Interviewer: How does a nanobody grip a site that combines an exposed strand edge, greasy helical faces and several arginines? The target is an acyl-CoA thioesterase from Acidobacteriota, and residues are numbered sequentially along each chain, not by an antibody scheme.

Target: MGIVYHGAYVSWFEVARTEYCRAAGFPYRRMEDSGLLILVTRVECVYRRPARYDDRVLVRARVTELASRGLAFAYDVLDENGRRLADGASRHVFADVKGRPARAPEEVLEVLERFRGA

Starting nanobody: QVQLVESGGGSVQPGGSLRLSCVVSGYTSSRSYTGWFRQVPGKGLEWVSGIDWRDGNTYYADSVKGRFTISQDNAKNTVYLQMNSLKPEDTAMYYCAAAVPVGGGGEIEIYWGKGTQVTVSS

The two are predicted to dock like this:
């Protein structure tokens, strides 16, 4: 097995934030149905150690900034022994269905804030 | 700690069927969501299907609706993906993943298996 390429981690970050919102009670599909999109404006990935294609990995995600106009996430990718393989961050803006900047409804912010603080 | 082991991959001709299994062990708290993802080399992960353990609701990507069926056997801690009418485009490494909220909240941990290869070719 070869070294995992950096593009794979960015895909894993996307999965992690999608599941974060699902666990918080506001899956992306429900937000989209309500007219709210979350658009990525920046992604960073810092590679610490090489990973093998067949390694088991753990991805952690948390919200680091939350405001009416957008939010930010931080990520860790860990191996089976808890060693950091990579870490990253992403920044996002809320938008309407046409991609124009929008403010998130208070209900969305309250749900995400409650889950973040829990 | 949560561990996932996939099995059931293999080579089949177009139109064939395979059933993937994902055995999940090490849960210390309530289960939440288990999903199947796939990856073609050089491409990003694609979500395929998922099941919410709490209520049994199932979800599918448009590309697999009507062909794939996700199910669970709680007695065996196993999630299945029945794949019918397979196409060459379904060729990928298939991973199962379990999303687990951290006990104190505020973080999600996603545990991944090592994957099982599915190859569809004539």
């Amino acid at each position: 097995m070869g070294i995992v390429y950096h593009g794979a981690y960015v895909s894993w970050f996307e999965v992690a934030r999608t599941e974060y919102c699902r666990a918080a009670g506001f899956p992306y599909r429900r937000m989209e149905d309500s007219g709210l999109l979350i658009l990525v404006t920046r992604v960073e990935c810092v590679y610490r150690r090489p990973a093998r294609y067949d390694d088991r990995v753990l991805v952690r995600a948390r919200v680091t900034e939350l405001a009416s106009r957008g939010l930010a996430f931080a990520y860790d990718v860990l191996d089976e022994n808890g060693r950091r393989l990579a870490d990253g961050a992403s920044r996002h803006v809320f938008a309407d269905v046409k991609g124009r900047p929008a403010r998130a409804p208070e209900e969305v912010l309250e749900v995400l804030e409650r889950f973040r603080g829990a | 700690q949560v561990q996932l082991v996939e099995s059931g991959g293999g080579s089949v001709q177009p139109g064939g069927s395979l059933r993937l299994s994902c055995v999940v062990s090490g849960y210390t708290s309530s289960r939440s969501y288990t999903g199947w993802f796939r990856q073609v080399p050089g491409k990003g992960l694609e979500w395929v299907s998922g099941i919410d353990w709490r209520d049994g609701n199932t979800y599918y990507a448009d590309s697999v609706k009507g062909r794939f069926t996700i199910s669970q056997d709680n007695a065996k801690n196993t999630v299945y993906l029945q794949m019918n009418s397979l196409k060459p485009e379904d060729t990928a490494m298939y991973y199962c993943a379990a999303a687990v909220p951290v006990g104190g909240g505020g973080e999600i941990e996603i545990y991944w298996g090592k994957g099982t290869q599915v190859t569809v070719s004539s």

Designer: It has to satisfy backbone, nonpolar surface and charge together. All structures and binding effects here are computed predictions, not measurements. Initially, binder residues I108, I110 and W112 pair backbone to backbone with target A61, V59 and V57. Each step mutates the parent, the best design so far.

Interviewer: What does G105W/I108W do in the binder's CDR3?

Designer: It is predicted to destabilize the complex severely. In the parent, G105 grazes target F115 and A118, while I108 rests against Y20, A23 and F115. The variant has no reliable pose. Two indoles may be too bulky, but their effects cannot be separated.

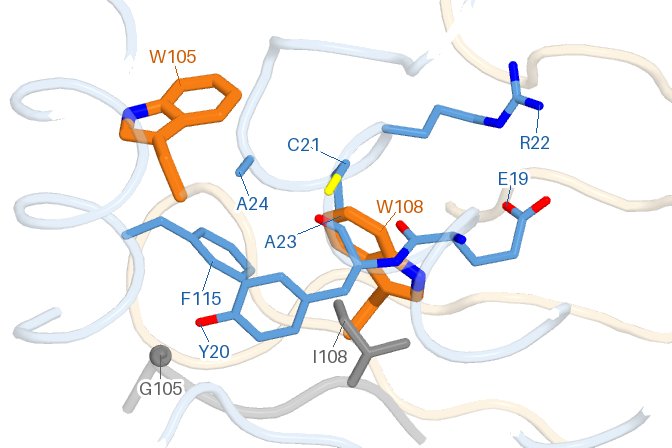
G105W/I108W overlaid on the parent's pose near target Y20, A23 and F115, with old side chains gray, new ones orange and target residues blue. These views use one predicted model apiece and draw its polar contacts as dashes; the text follows the consensus of the predictions, so the two can differ.

Interviewer: And Y59H, in CDR2?

Designer: The predicted effect is neutral. Tyrosine only brushes target R29, and histidine brushes R22 and R29, so this position seems peripheral.

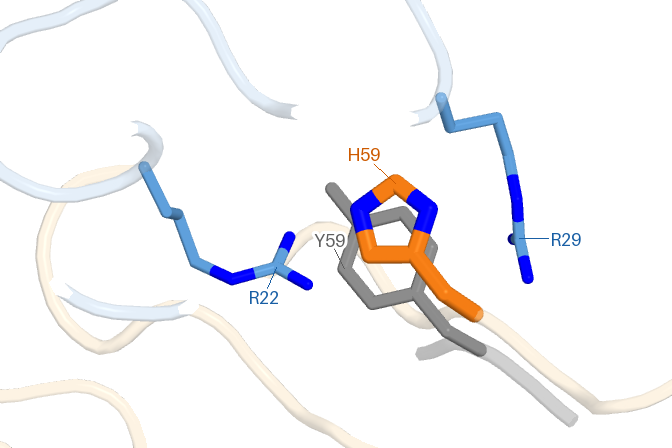
Y59H beside target R22 and R29.

Interviewer: What about G105M/G106S?

Designer: The pair is predicted to be neutral, though the pose changes. M105 lies against target A23. Binder residue 106 trades its backbone hydrogen bond to F115 for one to A61, and touches Y20. Gains and losses may cancel.

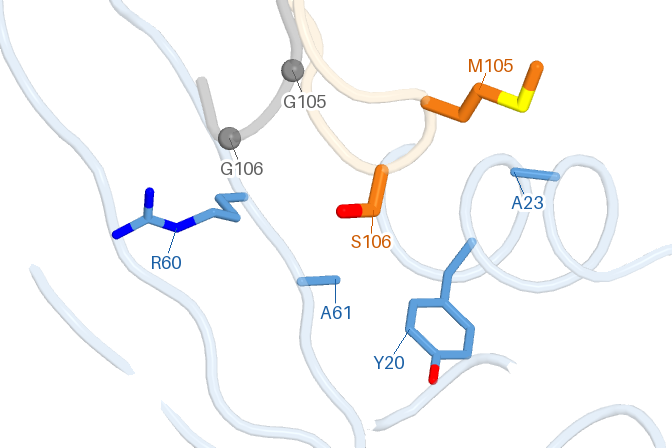
G105M/G106S near target Y20, A23 and A61, with the parent overlaid on the new pose.

Interviewer: How does Y33V fare in CDR1?

Designer: It is predicted to be neutral too. Tyrosine leans on target E19 and R22, whereas valine meets V15 in a shifted pose. Binder E107 gains a salt bridge to R60, while W112 loses its backbone bond to V57.

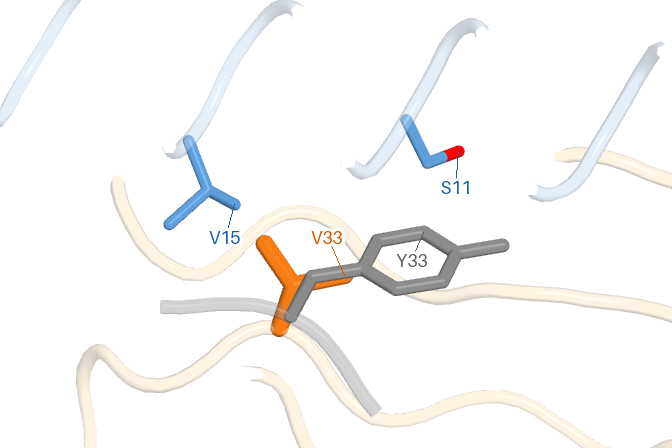
Y33V near target S11 and V15, with the parent overlaid on the new pose.

Interviewer: What happens with I110R/Y111F?

Designer: The predicted effect is negative. Binder I110 normally sits against target V15, A16 and E19, and Y111 against L58, but the variant finds no dependable pose. Putting a charge into that largely nonpolar patch is a plausible cause, though neither mutation is tested alone.

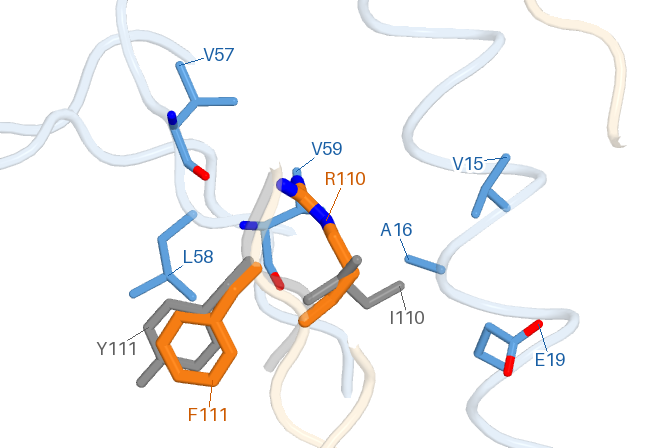
I110R/Y111F overlaid on the parent's pose near target V15, A16, E19 and L58.

Interviewer: And G105N/Y111R?

Designer: This pair is predicted to be deleterious. The pose changes, N105 only skims target Y20, A23 and F115, and R111 has no lasting contact. Losing the ring against L58 may matter, but the asparagine could also contribute.

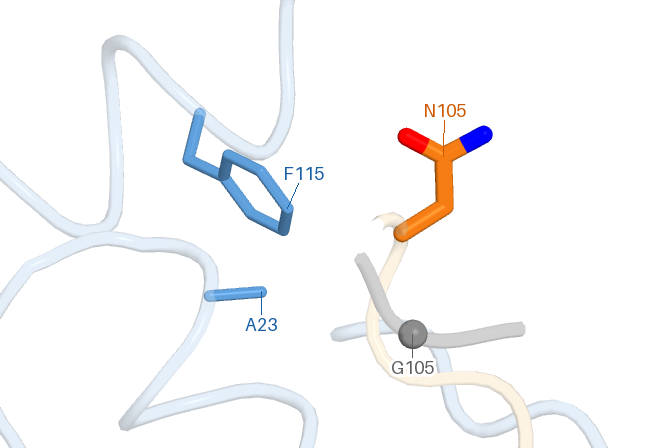
G105N near target A23 and F115, with the parent overlaid on the new pose.

Interviewer: What if Y33G removes that side chain altogether?

Designer: The predicted effect is neutral. In place of the ring's packing, the backbones of binder G33 and I51 hydrogen-bond to target R22, although W112 loses its bond to V57. The tyrosine appears dispensable, and the starting design remains the parent.

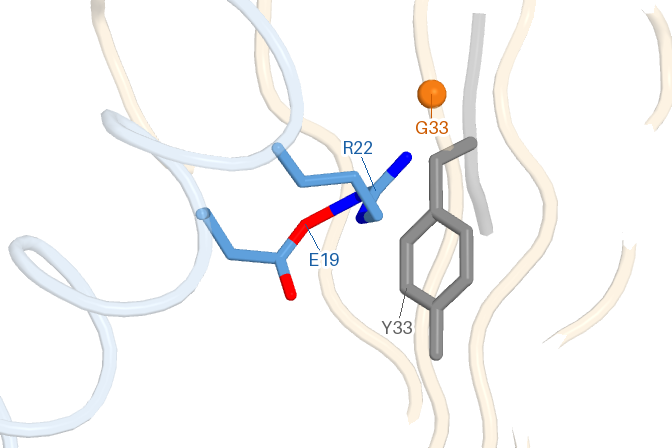
Y33G beside target E19 and R22.

Interviewer: What does E109D do in CDR3?

Designer: It is predicted to stabilize the complex, and it becomes the parent. Like glutamate, aspartate touches target L58 and forms a salt bridge with R60, but now binder E107 also bridges to R60. The shorter side chain may let two carboxylates share that arginine.

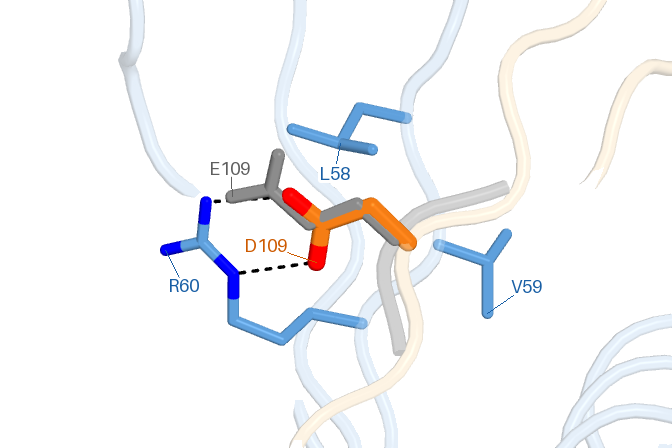
E109D beside target L58, V59 and R60.

Interviewer: And reversing a charge with E107R?

Designer: The predicted effect is negative. Glutamate contacts target R60 and R62, pairing with R60's charge. Arginine still touches R60 in a different pose, but the salt bridge is gone. Repulsion from those arginines is a likely reason.

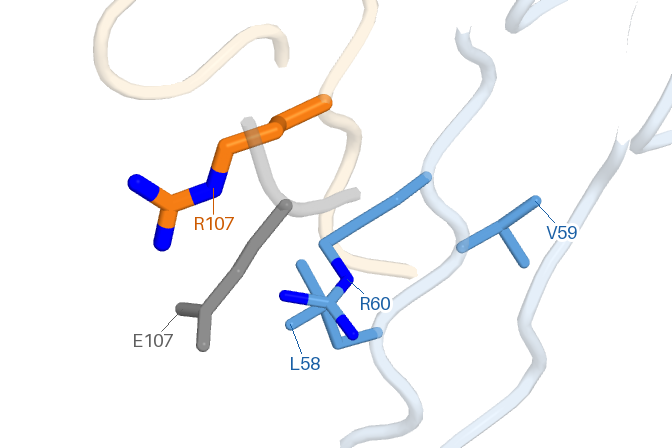
E107R near target R60, with the parent overlaid on the new pose.

Interviewer: How about I108E?

Designer: It is predicted to be strongly deleterious. Isoleucine sits against target Y20 and bonds to the A61 backbone, whereas glutamate ends up against V43 in another pose. A carboxylate probably cannot pay for shedding water in the original nonpolar spot.

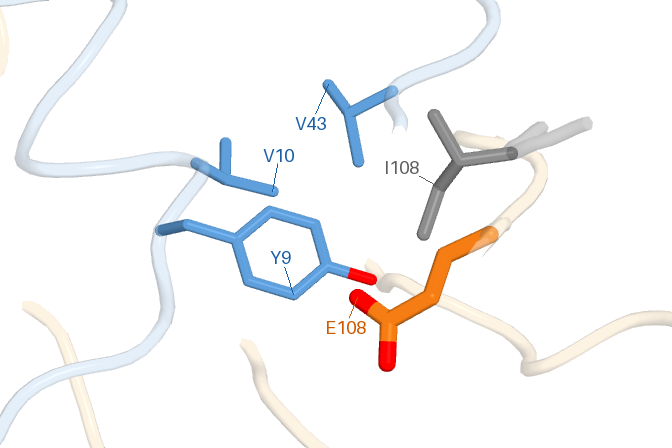
I108E near target Y9, V10 and V43, with the parent overlaid on the new pose.

Interviewer: What comes of G103V/Y111W?

Designer: The pair is predicted to be beneficial and joins E109D in the parent. Binder residue 103 has no persistent target contact before or after. W111 keeps tyrosine's contact with target L58, and binder P101 now reaches F115. A broader ring or a stiffer loop could help, but neither mutation can be credited alone.

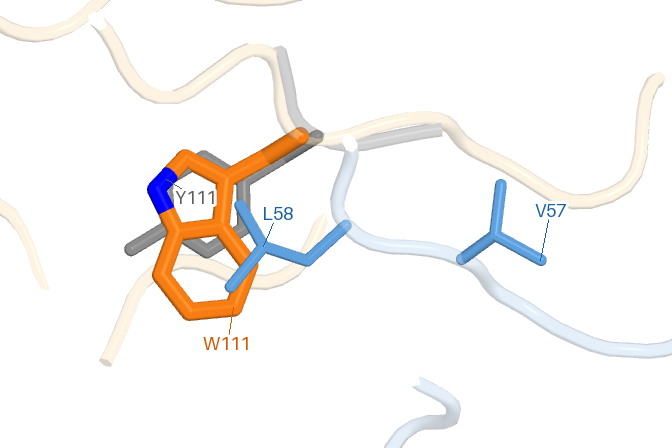
Y111W beside target V57 and L58.

Interviewer: What if D109E restores the original glutamate?

Designer: That is predicted to destabilize the complex greatly. The pose shifts, and residue 109 keeps target L58 but loses its R60 salt bridge. Binder L4's hydrogen bond to R56 and P101's contact with F115 also disappear. Glutamate makes that bridge in the starting design, so the extra length seems more costly in this altered loop.

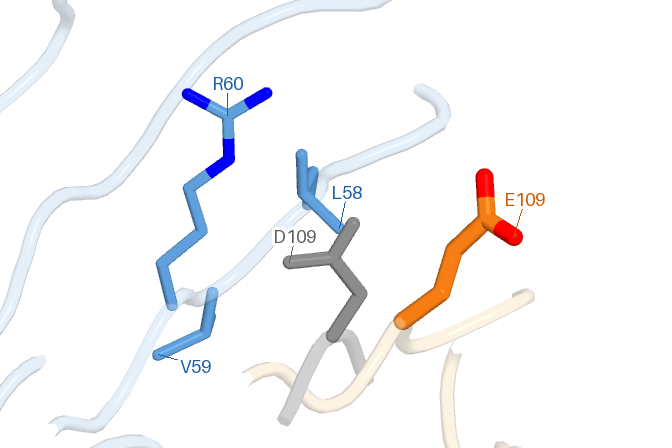
D109E beside target L58, V59 and R60.

Interviewer: And together, I108V/D109E?

Designer: Again the predicted effect is strongly negative. Binder residue 108 moves from target Y20 to A16 and E19, bonding to V59 instead of A61, which suggests the strand slips in register. E109 leaves R60 and only grazes V57 and L58. D109E alone is already very damaging in the predictions, so valine's share is unclear.

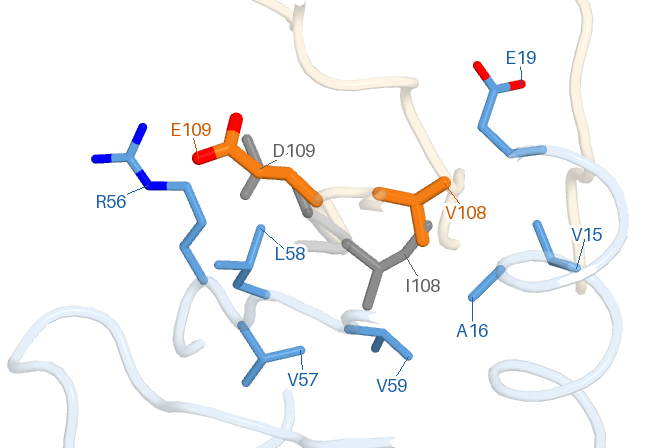
I108V/D109E near target A16, E19, L58 and V59, with the parent overlaid on the new pose.

Interviewer: What about Y59F?

Designer: It is predicted to be neutral and is not kept. In this parent neither ring stays in contact with the target, so the hydroxyl apparently adds little.

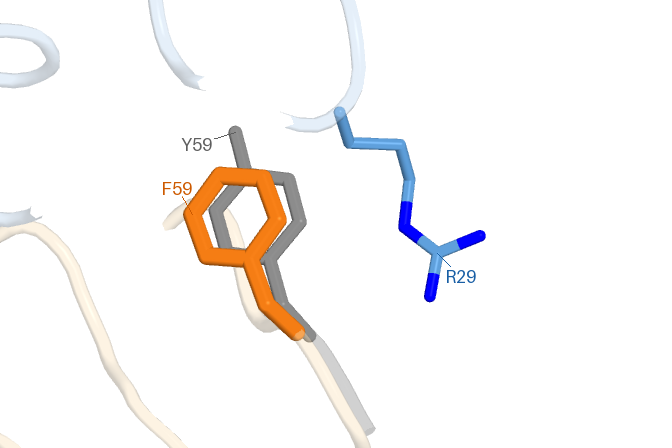
Y59F with target R29.

Interviewer: How does I108M fare?

Designer: Methionine is predicted to be deleterious. It keeps target Y20 and the A61 backbone bond and adds E19 and A23. Binder G106 gains a hydrogen bond to Y20, but P101 loses F115. More contacts need not mean a better fit, and branched isoleucine may hold the strand's shape better.

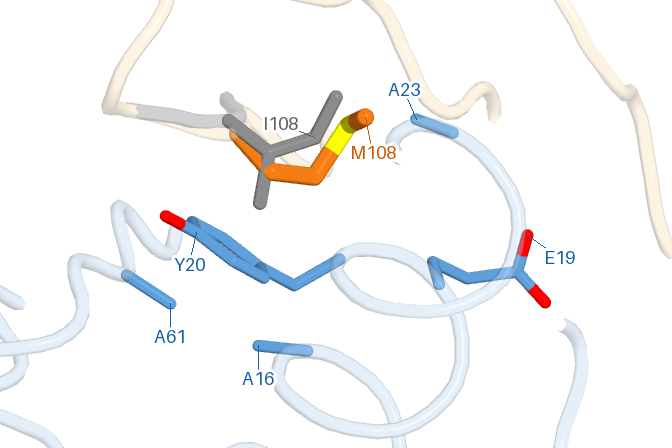
I108M among target E19, Y20, A23 and A61.

Interviewer: And Y33R?

Designer: The predicted effect is positive, and it is carried forward. Tyrosine contacts target E19 and R22, while arginine lies against R22 despite their like charges. Binder G106 gains a backbone hydrogen bond to Y20. Arginines can stack, and E19 might offset the charge, but the contacts do not really explain the gain: the G106 bond also appears with I108M.

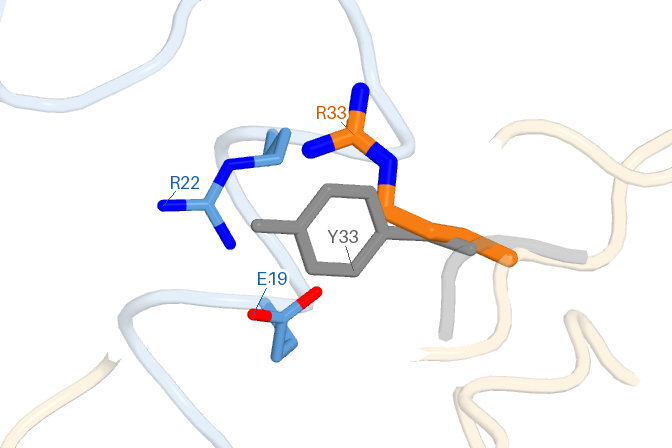
Y33R beside target E19 and R22.

Interviewer: Which design comes out best overall?

Designer: The one carrying Y33R/G103V/E109D/Y111W. It is predicted to be far better than the start, with a confidently modelled interface.

Final nanobody: QVQLVESGGGSVQPGGSLRLSCVVSGYTSSRSRTGWFRQVPGKGLEWVSGIDWRDGNTYYADSVKGRFTISQDNAKNTVYLQMNSLKPEDTAMYYCAAAVPVVGGGEIDIWWGKGTQVTVSS

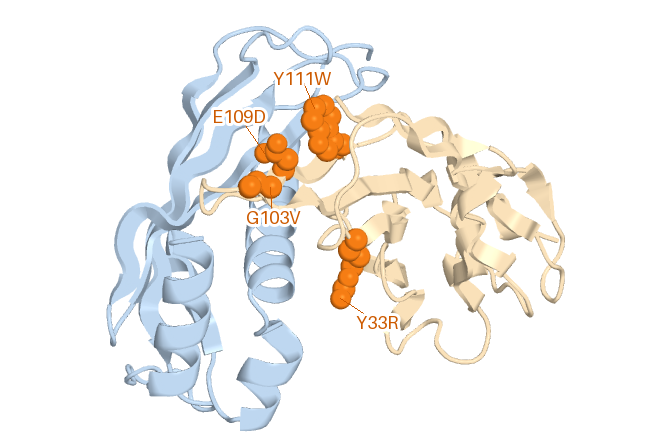
The final complex, with the target pale blue, the binder pale orange and the mutated side chains as orange spheres.

Interviewer: So what does this target want from a binder?

Designer: The predictions favor a strand whose backbone at 108, 110 and 112 pairs with target A61, V59 and V57. On one face, they favor isoleucine at 108 against Y20, and retain I110 against A16 and E19 and W112 against W12 and V15. On the other, they favor acids, E107 and the short D109, beside target R60 and R62, with an aromatic at 111 over L58. Binder F37 and L45 cover target V15 throughout the comparison of start and finish, though neither is varied.

At the edges, arginine is favored at binder position 33, and position 59 seems indifferent to the rings tried. The predictions argue against a positive charge at 107, glutamate or methionine at 108, and lengthening D109. Tryptophan at 108 and arginine at 110 or 111 also look risky, but that evidence comes only from paired mutations.